# Antibody Fv variants against the ArcR HTH domain

The target was the crp-type HTH domain of the HTH-type transcriptional regulator ArcR from Staphylococcus aureus.

Target sequence: KFAKDRIIKLICHLCQTVGYDQDEFYEIKQFLTIQLMSDMAGISRETAGHIIHELKDEKLVVKDHKNWLVSKHL

Starting Fv, heavy (H:) and light (L:) chains, each numbered sequentially: VH: QVQLVQSGAEVKKPGASVKVSCKASGYNLAESTLNWMRQAPGQGLEWMGWIFRNGAVIKYADKFQGRVTFTLDTSISTAYMELSRLRSDDTAVYYCARNGGGYIPLAYWGQGTLVTVSS VL: DVVMTQSPLSLPVTLGQPASISCRSSQSLLNFFGITLLHWYLQKPGQSPQLLIYKVSNRASGVPDRFSGSGSGTDFTLKISRVEAEDVGVYYCMQSRYFPYTFGQGTKLEIK

A model of the two together, with the target as the first chain:
């Protein structure tokens, strides 16, 4: 739960600093990997991967080609 | 001027399908989110789902999952909602609606399409 | 699903008097971006719904300033400072924080 909150807060910060407004989503066009997110959030890559998979299943985060779409419902 | 013009009223029998169209003008249908709602006679509003960025993401309300399909034909600026295996309690006015810029939900609505399901 | 509860469901008002409509959600509508995703719509007789207020307190384009929204968390209010004949219709609150998006039951405003 704390790890999930950390990665969500990181994602929200990225949306607000470098995201592009795309209606229901923010779009992050910068290169972003699960490893990088795990490093920035201070959690293991394995934990970050599971959390990101869960968010994808809920369509709160979507990988569209090279970009990340992040739901404004997050 | 953003406008959404929907297809005309339909009468269907139980078990049939209906496909409602929603023609957009004044904006690019592929760049925004189009929502579908319905309103049974004398009842409140019910959200059915949305289609985002020409189908990049589609969200159906769980209640309609497996019976509803949203599509776009951007060449004629038209969205479609198809509801299958109709029942009498699907009788409603069906609305399309688009969000406003900066995520302003359901800012612009079509005029509605009455679908009547009766034996 | 998030339940949206409006009160009153029927609101007879004398022309020129204030009106107030309450909306309560079964869950907080605040997202991780710090935005509360609660909106108000008016459906005038025989018409499609129209947006009045988005994100609690922001008036949509063309909406008179006699309409105002307030609230936080789970409790929200729509106020009309002076009711006019054109305000007749059914008012709905709607949340877009969680899927499925859900509407309140509606409040029918009538001139008595």
């Amino acid at each position: 739960k704390f790890a999930k909150d950390r990665i969500i807060k990181l994602i929200c910060h990225l949306c607000q600093t470098v995201g592009y407004d795309q209606d229901e989503f923010y779009e992050i066009k910068q290169f972003l990997t699960i490893q990088l997110m795990s490093d920035m959030a201070g959690i293991s890559r394995e934990t970050a991967g599971h959390i990101i998979h869960e968010l994808k299943d809920e369509k709160l985060v979507v990988k569209d080609h090279k970009n990340w779409l992040v739901s404004k419902h997050l | 001027q953003v406008q959404l013009v929907q297809s005309g009223a339909e009468v269907k029998k139980p078990g049939a399908s209906v496909k409602v169209s929603c023609k957009a003008s004044g904006y690019n249908l592929a760049e925004s989110t189009l929502n579908w709602m319905r309103q049974a006679p004398g009842q409140g509003l019910e959200w059915m789902g949305w289609i985002f960025r020409n189908g990049a993401v589609i969200k159906y309300a769980d209640k309609f999952q497996g019976r509803v399909t949203f599509t776009l034909d951007t060449s004629i600026s038209t969205a479609y909602m198809e509801l299958s295996r109709l029942r009498s309690d699907d009788t409603a006015v069906y609305y399309c609606a688009r969000n406003g810029g900066g995520y302003i939900p359901l800012a612009y609505w079509g005029q509605g399409t009455l679908v009547t399901v009766s034996s | 699903d998030v339940v949206m509860t409006q009160s009153p469901l029927s609101l007879p008002v004398t022309l020129g008097q204030p009106a107030s409509i309450s909306c309560r959600s079964s869950q907080s509508l605040l997202n991780f971006f710090g935005i509360t995703l609660l909106h108000w719509y008016l459906q005038k007789p025989g018409q499609s719904p129209q947006l009045l207020i988005y994100k609690v307190s922001n008036r949509a384009s063309g909406v008179p300033d006699r309409f105002s929204g307030s609230g936080s968390g789970t409790d929200f209010t729509l106020k009309i400072s002076r009711v006019e004949a054109e305000d007749v219709g059914v008012y709905y609150c709607m949340q877009s924080r969680y899927f499925p998006y859900t509407f309140g039951q509606g409040t029918k405003l009538e001139i008595k």

All structures and binding effects described here came from computation, not measurement.

## 1. L:S96A

The swap L:S96A removed a hydroxyl from CDR-L3, where the serine's backbone formed a hydrogen bond with target H73 (target residues carry no prefix). It was predicted to be tolerated, and the starting design remained the template, the best design so far.

Alanine made the same bond, although H:Y103 lost contact with H73. Since the bond came from the main chain, the hydroxyl probably mattered little.

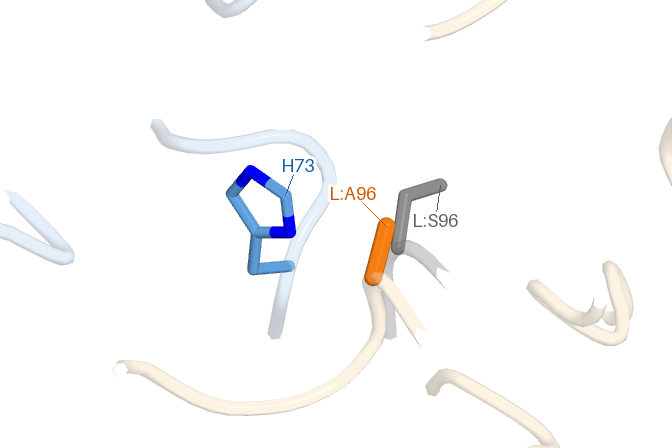
L:S96A beside target H73, with the old side chain in gray, the new one in orange and the target in blue. Only one of the repeated predictions is pictured each time, with dashes for its possible hydrogen bonds; the text follows the consensus of the predictions, so the two can differ.

## 2. H:T33K and L:R97L

This trial combined H:T33K in CDR-H1 with L:R97L in CDR-L3. The threonine had hydrogen-bonded to D23 through both side chain and backbone while resting against E24, and the arginine had bonded to the backbone of H73. The pair gave a large predicted loss and was dropped.

No reliable bound arrangement emerged. Lysine might have been too long for the threonine's place, and leucine's side chain cannot donate a hydrogen bond, but the effects could not be separated.

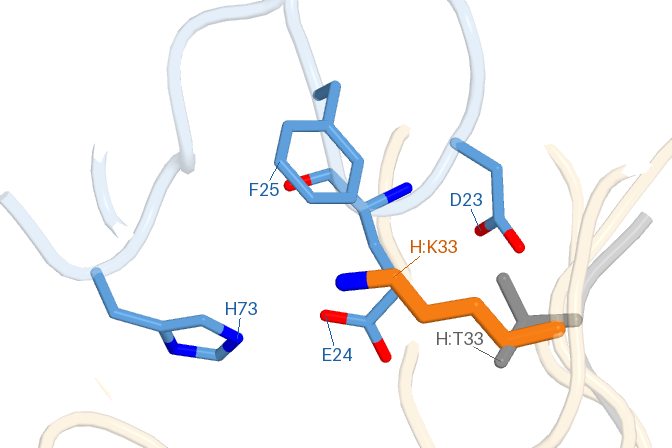
H:T33K laid onto the earlier design's pose, with target D23, E24, F25 and H73.

## 3. L:F32L

In CDR-L1, L:F32L replaced a phenylalanine that lay against I8 and L74 and shared a main-chain hydrogen bond with L74. The variant came out ahead in the prediction and became the template.

Leucine touched C12 and L74, without the I8 contact or the main-chain bond. Elsewhere, H:W50 gained a hydrogen bond to E24, L:R97 added bonds to H73 and the L74 backbone, and H:Y103 lost contact with H73. The smaller hydrophobic side chain may have let the light-chain loops settle better around the target's C-terminal residues.

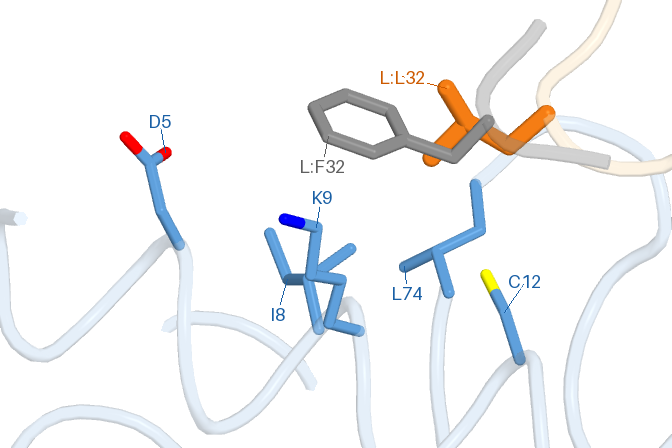
L:F32L among target D5, I8, K9, C12 and L74.

## 4. H:F52L and L:Y101A

H:F52L in CDR-H2 was paired with L:Y101A in CDR-L3. The phenylalanine had contacted Q22 and F25, while the tyrosine had leaned on H73 and hydrogen-bonded to it and to E24. Together the swaps were predicted to be severely damaging, so the template stood.

The complex could not be modelled with confidence. Alanine offers neither the tyrosine's ring nor its hydroxyl, a plausible cost, though the heavy-chain swap may also have contributed.

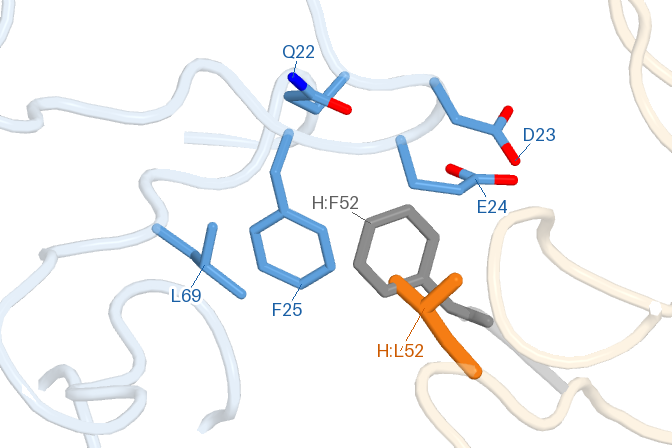
H:F52L with target Q22, D23, E24, F25 and L69.

## 5. H:T33N and L:F33A

H:T33N altered the threonine at D23 and E24, and L:F33A cut back a CDR-L1 ring that touched C12, C15, Y26 and K72. This variant fell far behind in the prediction and was set aside.

Its position on the target was uncertain. Removing the ring probably uncovered a largely nonpolar patch, and asparagine may not have reproduced the threonine's bonding geometry. Neither swap was tested alone.

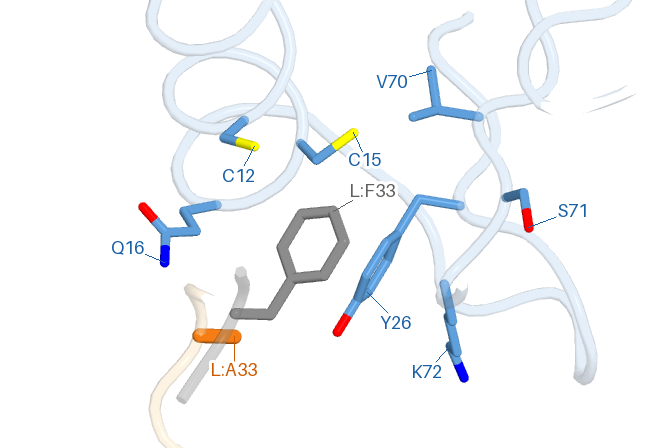
L:F33A superimposed on the earlier design's pose, near target C12, C15, Q16, Y26 and K72.

## 6. H:G102R and L:S96M

Longer side chains entered with H:G102R, at a CDR-H3 glycine that only grazed D21, and L:S96M, at the serine whose backbone bonded to H73. The prediction was essentially unchanged, and neither swap was carried forward.

Arginine still only brushed D21, and methionine kept the backbone bond. H:Y103 gained a hydrogen bond to E24 as H:W50 lost its own. Both positions seemed permissive, and placing a positive charge near an aspartate was not enough to create a salt bridge.

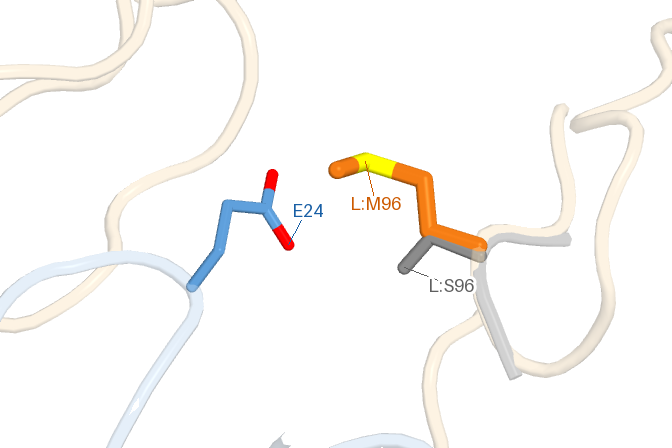
L:S96M shown with target E24.

## 7. H:Y103E

H:Y103E put an acid in place of the CDR-H3 tyrosine that lay across D23, E24 and K72. The result was a predicted loss, and the tyrosine stayed.

Glutamate kept contact with K72, formed a salt bridge to it and hydrogen-bonded to Y26. However, the D23 and E24 contacts disappeared, along with the H:W50 bond to E24 and the bond from the L:R97 backbone to H73. The new polar interactions apparently did not repay the loss of the ring's broad coverage.

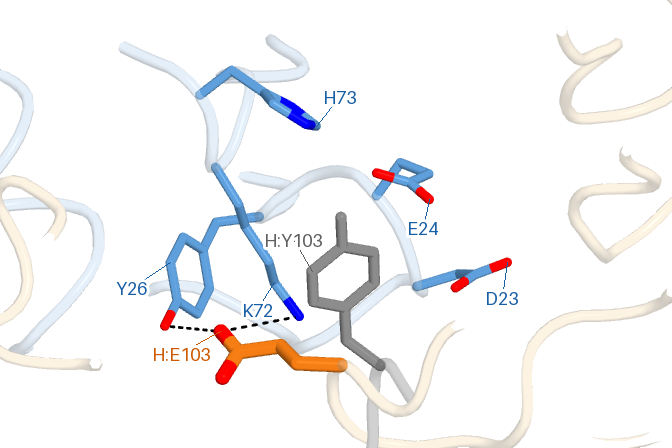
H:Y103E amid target D23, E24, Y26, K72 and H73.

## 8. H:Y103R

The same tyrosine, spanning D23, E24 and K72, took a positive charge in H:Y103R. Here the predicted loss was large, and the template was retained.

Arginine also bonded to Y26 and touched K72, but brought like charges together. H:W50 lost its bond to E24, H:I58 its backbone bond to target K59, and H:N99 its packing against D23. Since both charges fared poorly, losing the ring was probably the shared cost, with repulsion from K72 adding to it here.

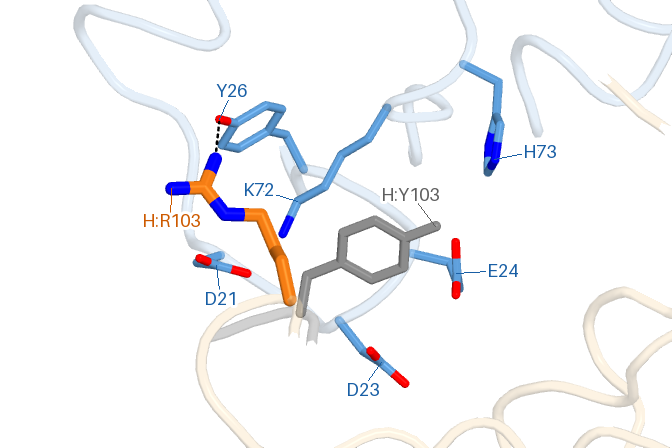
H:Y103R with target D21, D23, E24, Y26, K72 and H73.

## 9. H:T33R

H:T33R alone replaced the threonine that hydrogen-bonded to D23 and sat against E24. It was predicted to be highly damaging and was not kept.

No dependable pose was obtained. Arginine might seem suited to acidic neighbours, but the site probably needed the close fit of a short side chain. That reading also fitted the lysine and asparagine variants, although each carried a second swap.

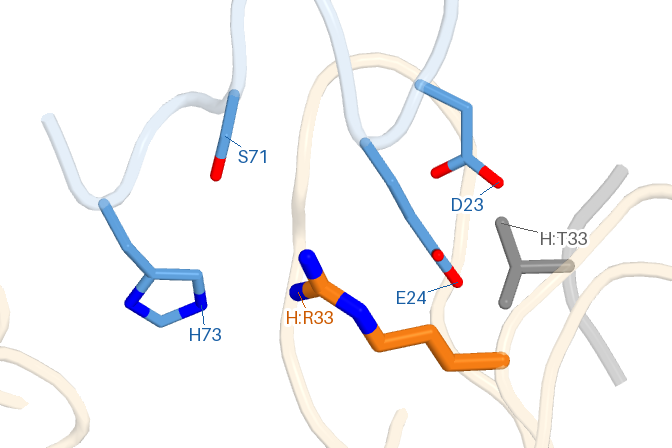
H:T33R near target D23, E24, S71 and H73.

## 10. H:N99F and H:Y103R

Within CDR-H3, H:N99F was combined with H:Y103R. The asparagine had hydrogen-bonded to D23 and E24, and the tyrosine had covered those residues and K72. The combination came out behind the template in the prediction and was discarded.

Phenylalanine rested on D23 and E24 without hydrogen bonds, and arginine now touched D21. The bonds from H:W50 to E24 and H:I58 to target K59 were lost. The setback was smaller than with H:Y103R alone, perhaps because the arginine no longer sat against K72.

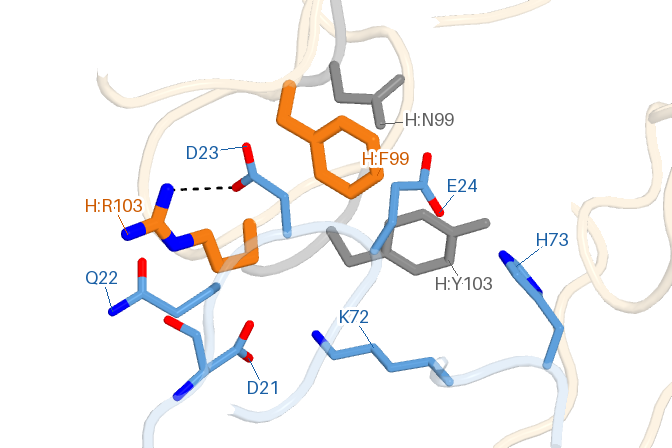
H:N99F and H:Y103R with target D21, Q22, D23, E24, K72 and H73.

## 11. H:F52I and L:Y101I

H:F52I and L:Y101I introduced isoleucine for the ring against Q22 and F25 and for the tyrosine bonded to E24 and H73. A large predicted loss followed, leaving the template as it was.

The Fv could not be placed reliably. As in trial 4, both aromatic residues had become aliphatic, suggesting that hydrophobic character alone was insufficient at one or both sites.

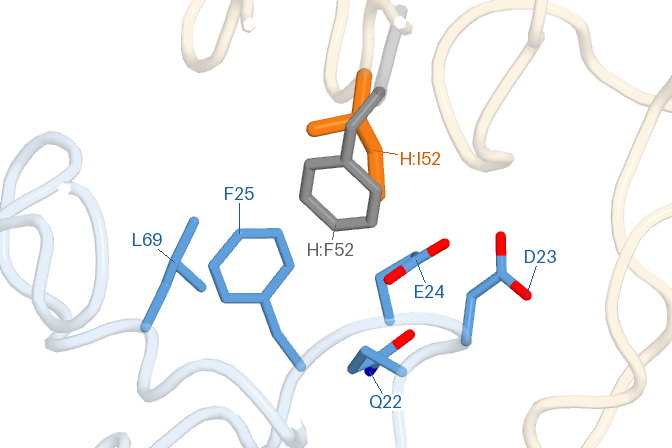
H:F52I alongside target Q22, D23, E24, F25 and L69.

## 12. H:Y103V and L:Y101R

H:Y103V shortened the residue covering D23, E24 and K72, while L:Y101R replaced the tyrosine linking E24 and H73. The prediction put this variant far behind, and it went no further.

The modelled complex was too uncertain to assign contacts. Valine probably lacked the tyrosine's reach, and a flexible arginine may have been a poor substitute for a hydroxyl held on a rigid ring. Either swap could have dominated.

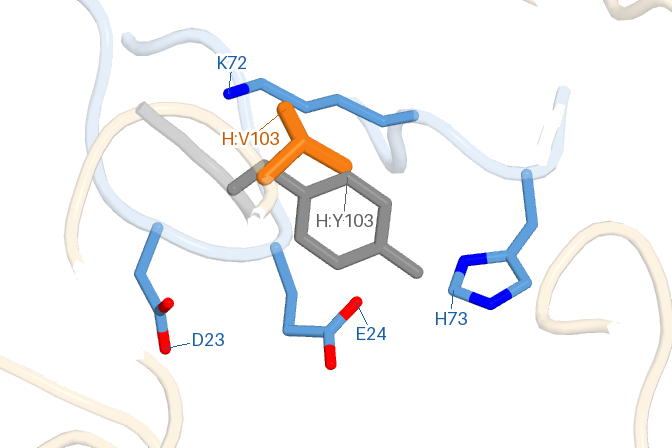
H:Y103V beside target D23, E24, K72 and H73.

## 13. H:F52Y and H:A56L

In CDR-H2, H:F52Y added a hydroxyl to the ring touching Q22 and F25, and H:A56L enlarged an alanine that had no consistent target contact. The pair was predicted to be advantageous, and both swaps entered the template.

Tyrosine hydrogen-bonded to the Q22 backbone and lay against E24 and F25, while leucine reached D64 and L69. The gain could have come from adding a polar bond while keeping the ring, from extending contact onto the target's strands, or from both.

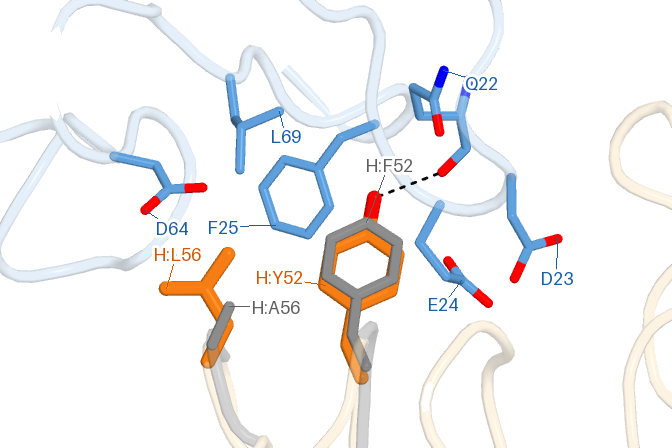
H:F52Y and H:A56L with target Q22, D23, E24, F25, D64 and L69.

## 14. H:W50N

H:W50N exchanged a CDR-H2 tryptophan, which hydrogen-bonded to E24 and pressed against E24 and F25, for a small amide. The variant came out about level in the prediction, and the template kept its tryptophan.

Asparagine preserved the hydrogen bond but not the packing, and H:Y52 lost contact with E24. Meanwhile H:L56 reached V62, and H:K59 met target K59. Either the large ring contributed little, or these new contacts compensated for it.

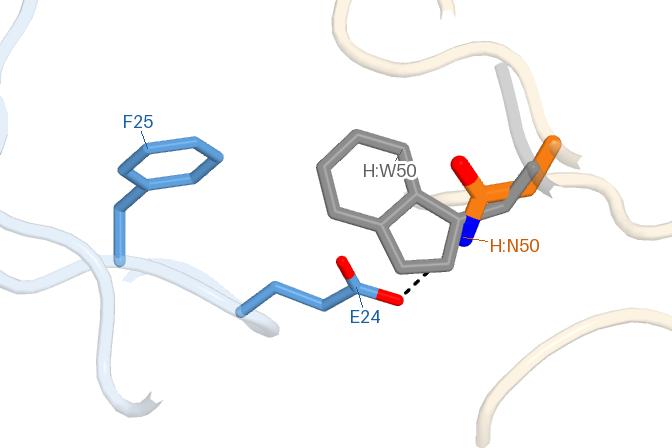
H:W50N next to target E24 and F25.

## 15. L:I35M

L:I35M changed a CDR-L1 isoleucine that made only glancing contact with Y26. It produced a predicted gain and was adopted into the template.

Methionine lay against K72, with no other contact changes noted. Its longer, unbranched side chain probably reached the hydrocarbon part of the lysine, which isoleucine had left untouched.

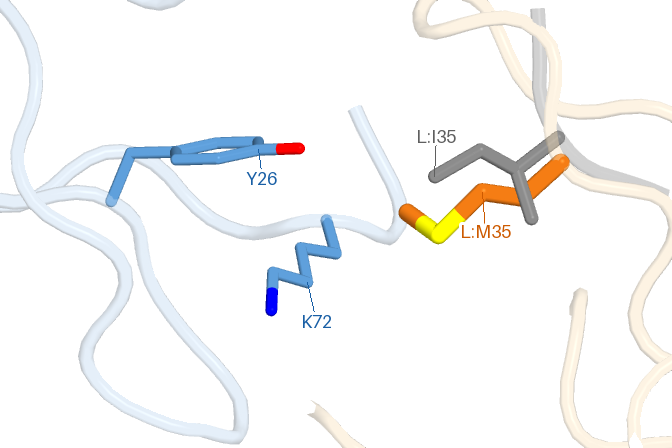
L:I35M with target Y26 and K72.

## 16. H:Y52I and H:R53Y

Adjacent CDR-H2 residues changed in H:Y52I and H:R53Y. The tyrosine had bonded to the Q22 backbone and touched E24 and F25, while the arginine had hydrogen-bonded to Q22 and formed salt bridges with E27 and D64. The swaps were predicted to be strongly damaging and were not retained.

No trustworthy pose resulted. Giving up the ring at H:52 and the charge pairing at H:53 were both plausible causes, with their shares unresolved.

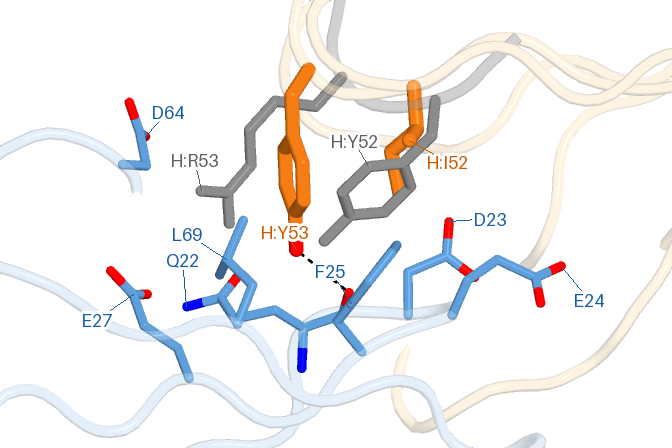
H:Y52I and H:R53Y among target Q22, E24, F25, E27 and D64.

## 17. H:N99Y

H:N99Y replaced the asparagine that sat against D23 and hydrogen-bonded to it and to E24. The variant came out far behind in the prediction, so the asparagine remained.

Tyrosine touched both acids but bonded only to the D23 backbone. H:T33 gained a backbone bond to D23, whereas H:W50 lost its bond to E24, H:Y52 its E24 contact and H:Y103 its D23 contact. The tyrosine may have disturbed this closely shared site. Bulk alone was an incomplete explanation, since phenylalanine here had softened the loss from H:Y103R in an earlier template.

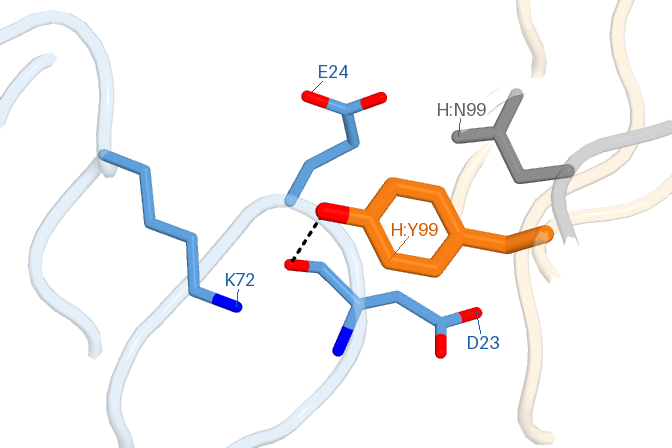
H:N99Y near target D23, E24 and K72.

## The best design and what the predictions favored

The best design carried L:F32L, H:F52Y, H:A56L and L:I35M. It came out far ahead of the start in the prediction, with moderate confidence in its modelled interface.

Final Fv: VH: QVQLVQSGAEVKKPGASVKVSCKASGYNLAESTLNWMRQAPGQGLEWMGWIYRNGLVIKYADKFQGRVTFTLDTSISTAYMELSRLRSDDTAVYYCARNGGGYIPLAYWGQGTLVTVSS VL: DVVMTQSPLSLPVTLGQPASISCRSSQSLLNLFGMTLLHWYLQKPGQSPQLLIYKVSNRASGVPDRFSGSGSGTDFTLKISRVEAEDVGVYYCMQSRYFPYTFGQGTKLEIK

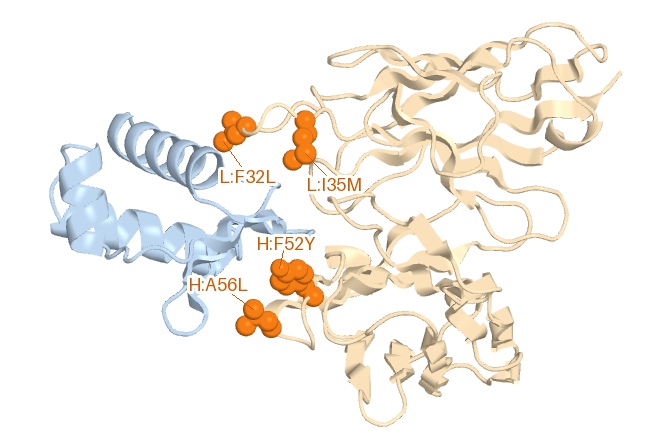
The whole final complex, with the target in pale blue, the binder in pale orange and side chains differing from the start as orange spheres.

At the target's acidic D23–E24 loop, the predictions favored compact hydrogen-bonding residues, H:T33 and H:N99, with the H:Y103 ring spanning across to K72. L:Y101 linked E24 to H73, and every variant lacking it fell far behind, though always with a second swap.

Along the strands, they favored an aromatic at H:52, best as tyrosine together with leucine at H:56, and a positive H:R53 facing E27 and D64. In CDR-L1, they preferred hydrophobic side chains: leucine at L:32 against C12 and L74, phenylalanine at L:33 against the helix and Y26, and methionine at L:35 against K72. Support for these CDR-H2 choices and for L:F33 came only from paired swaps.

H:50, H:102 and L:96 accepted the replacements tried without a predicted gain. The predictions argued against long basic residues at H:33, tyrosine at H:99, either charge at H:103, and stripping the rings from H:52 and L:101 together. Overall, they favored side chains whose size and shape preserved the contacts around D23 and E24 over ones that merely offered an opposite charge.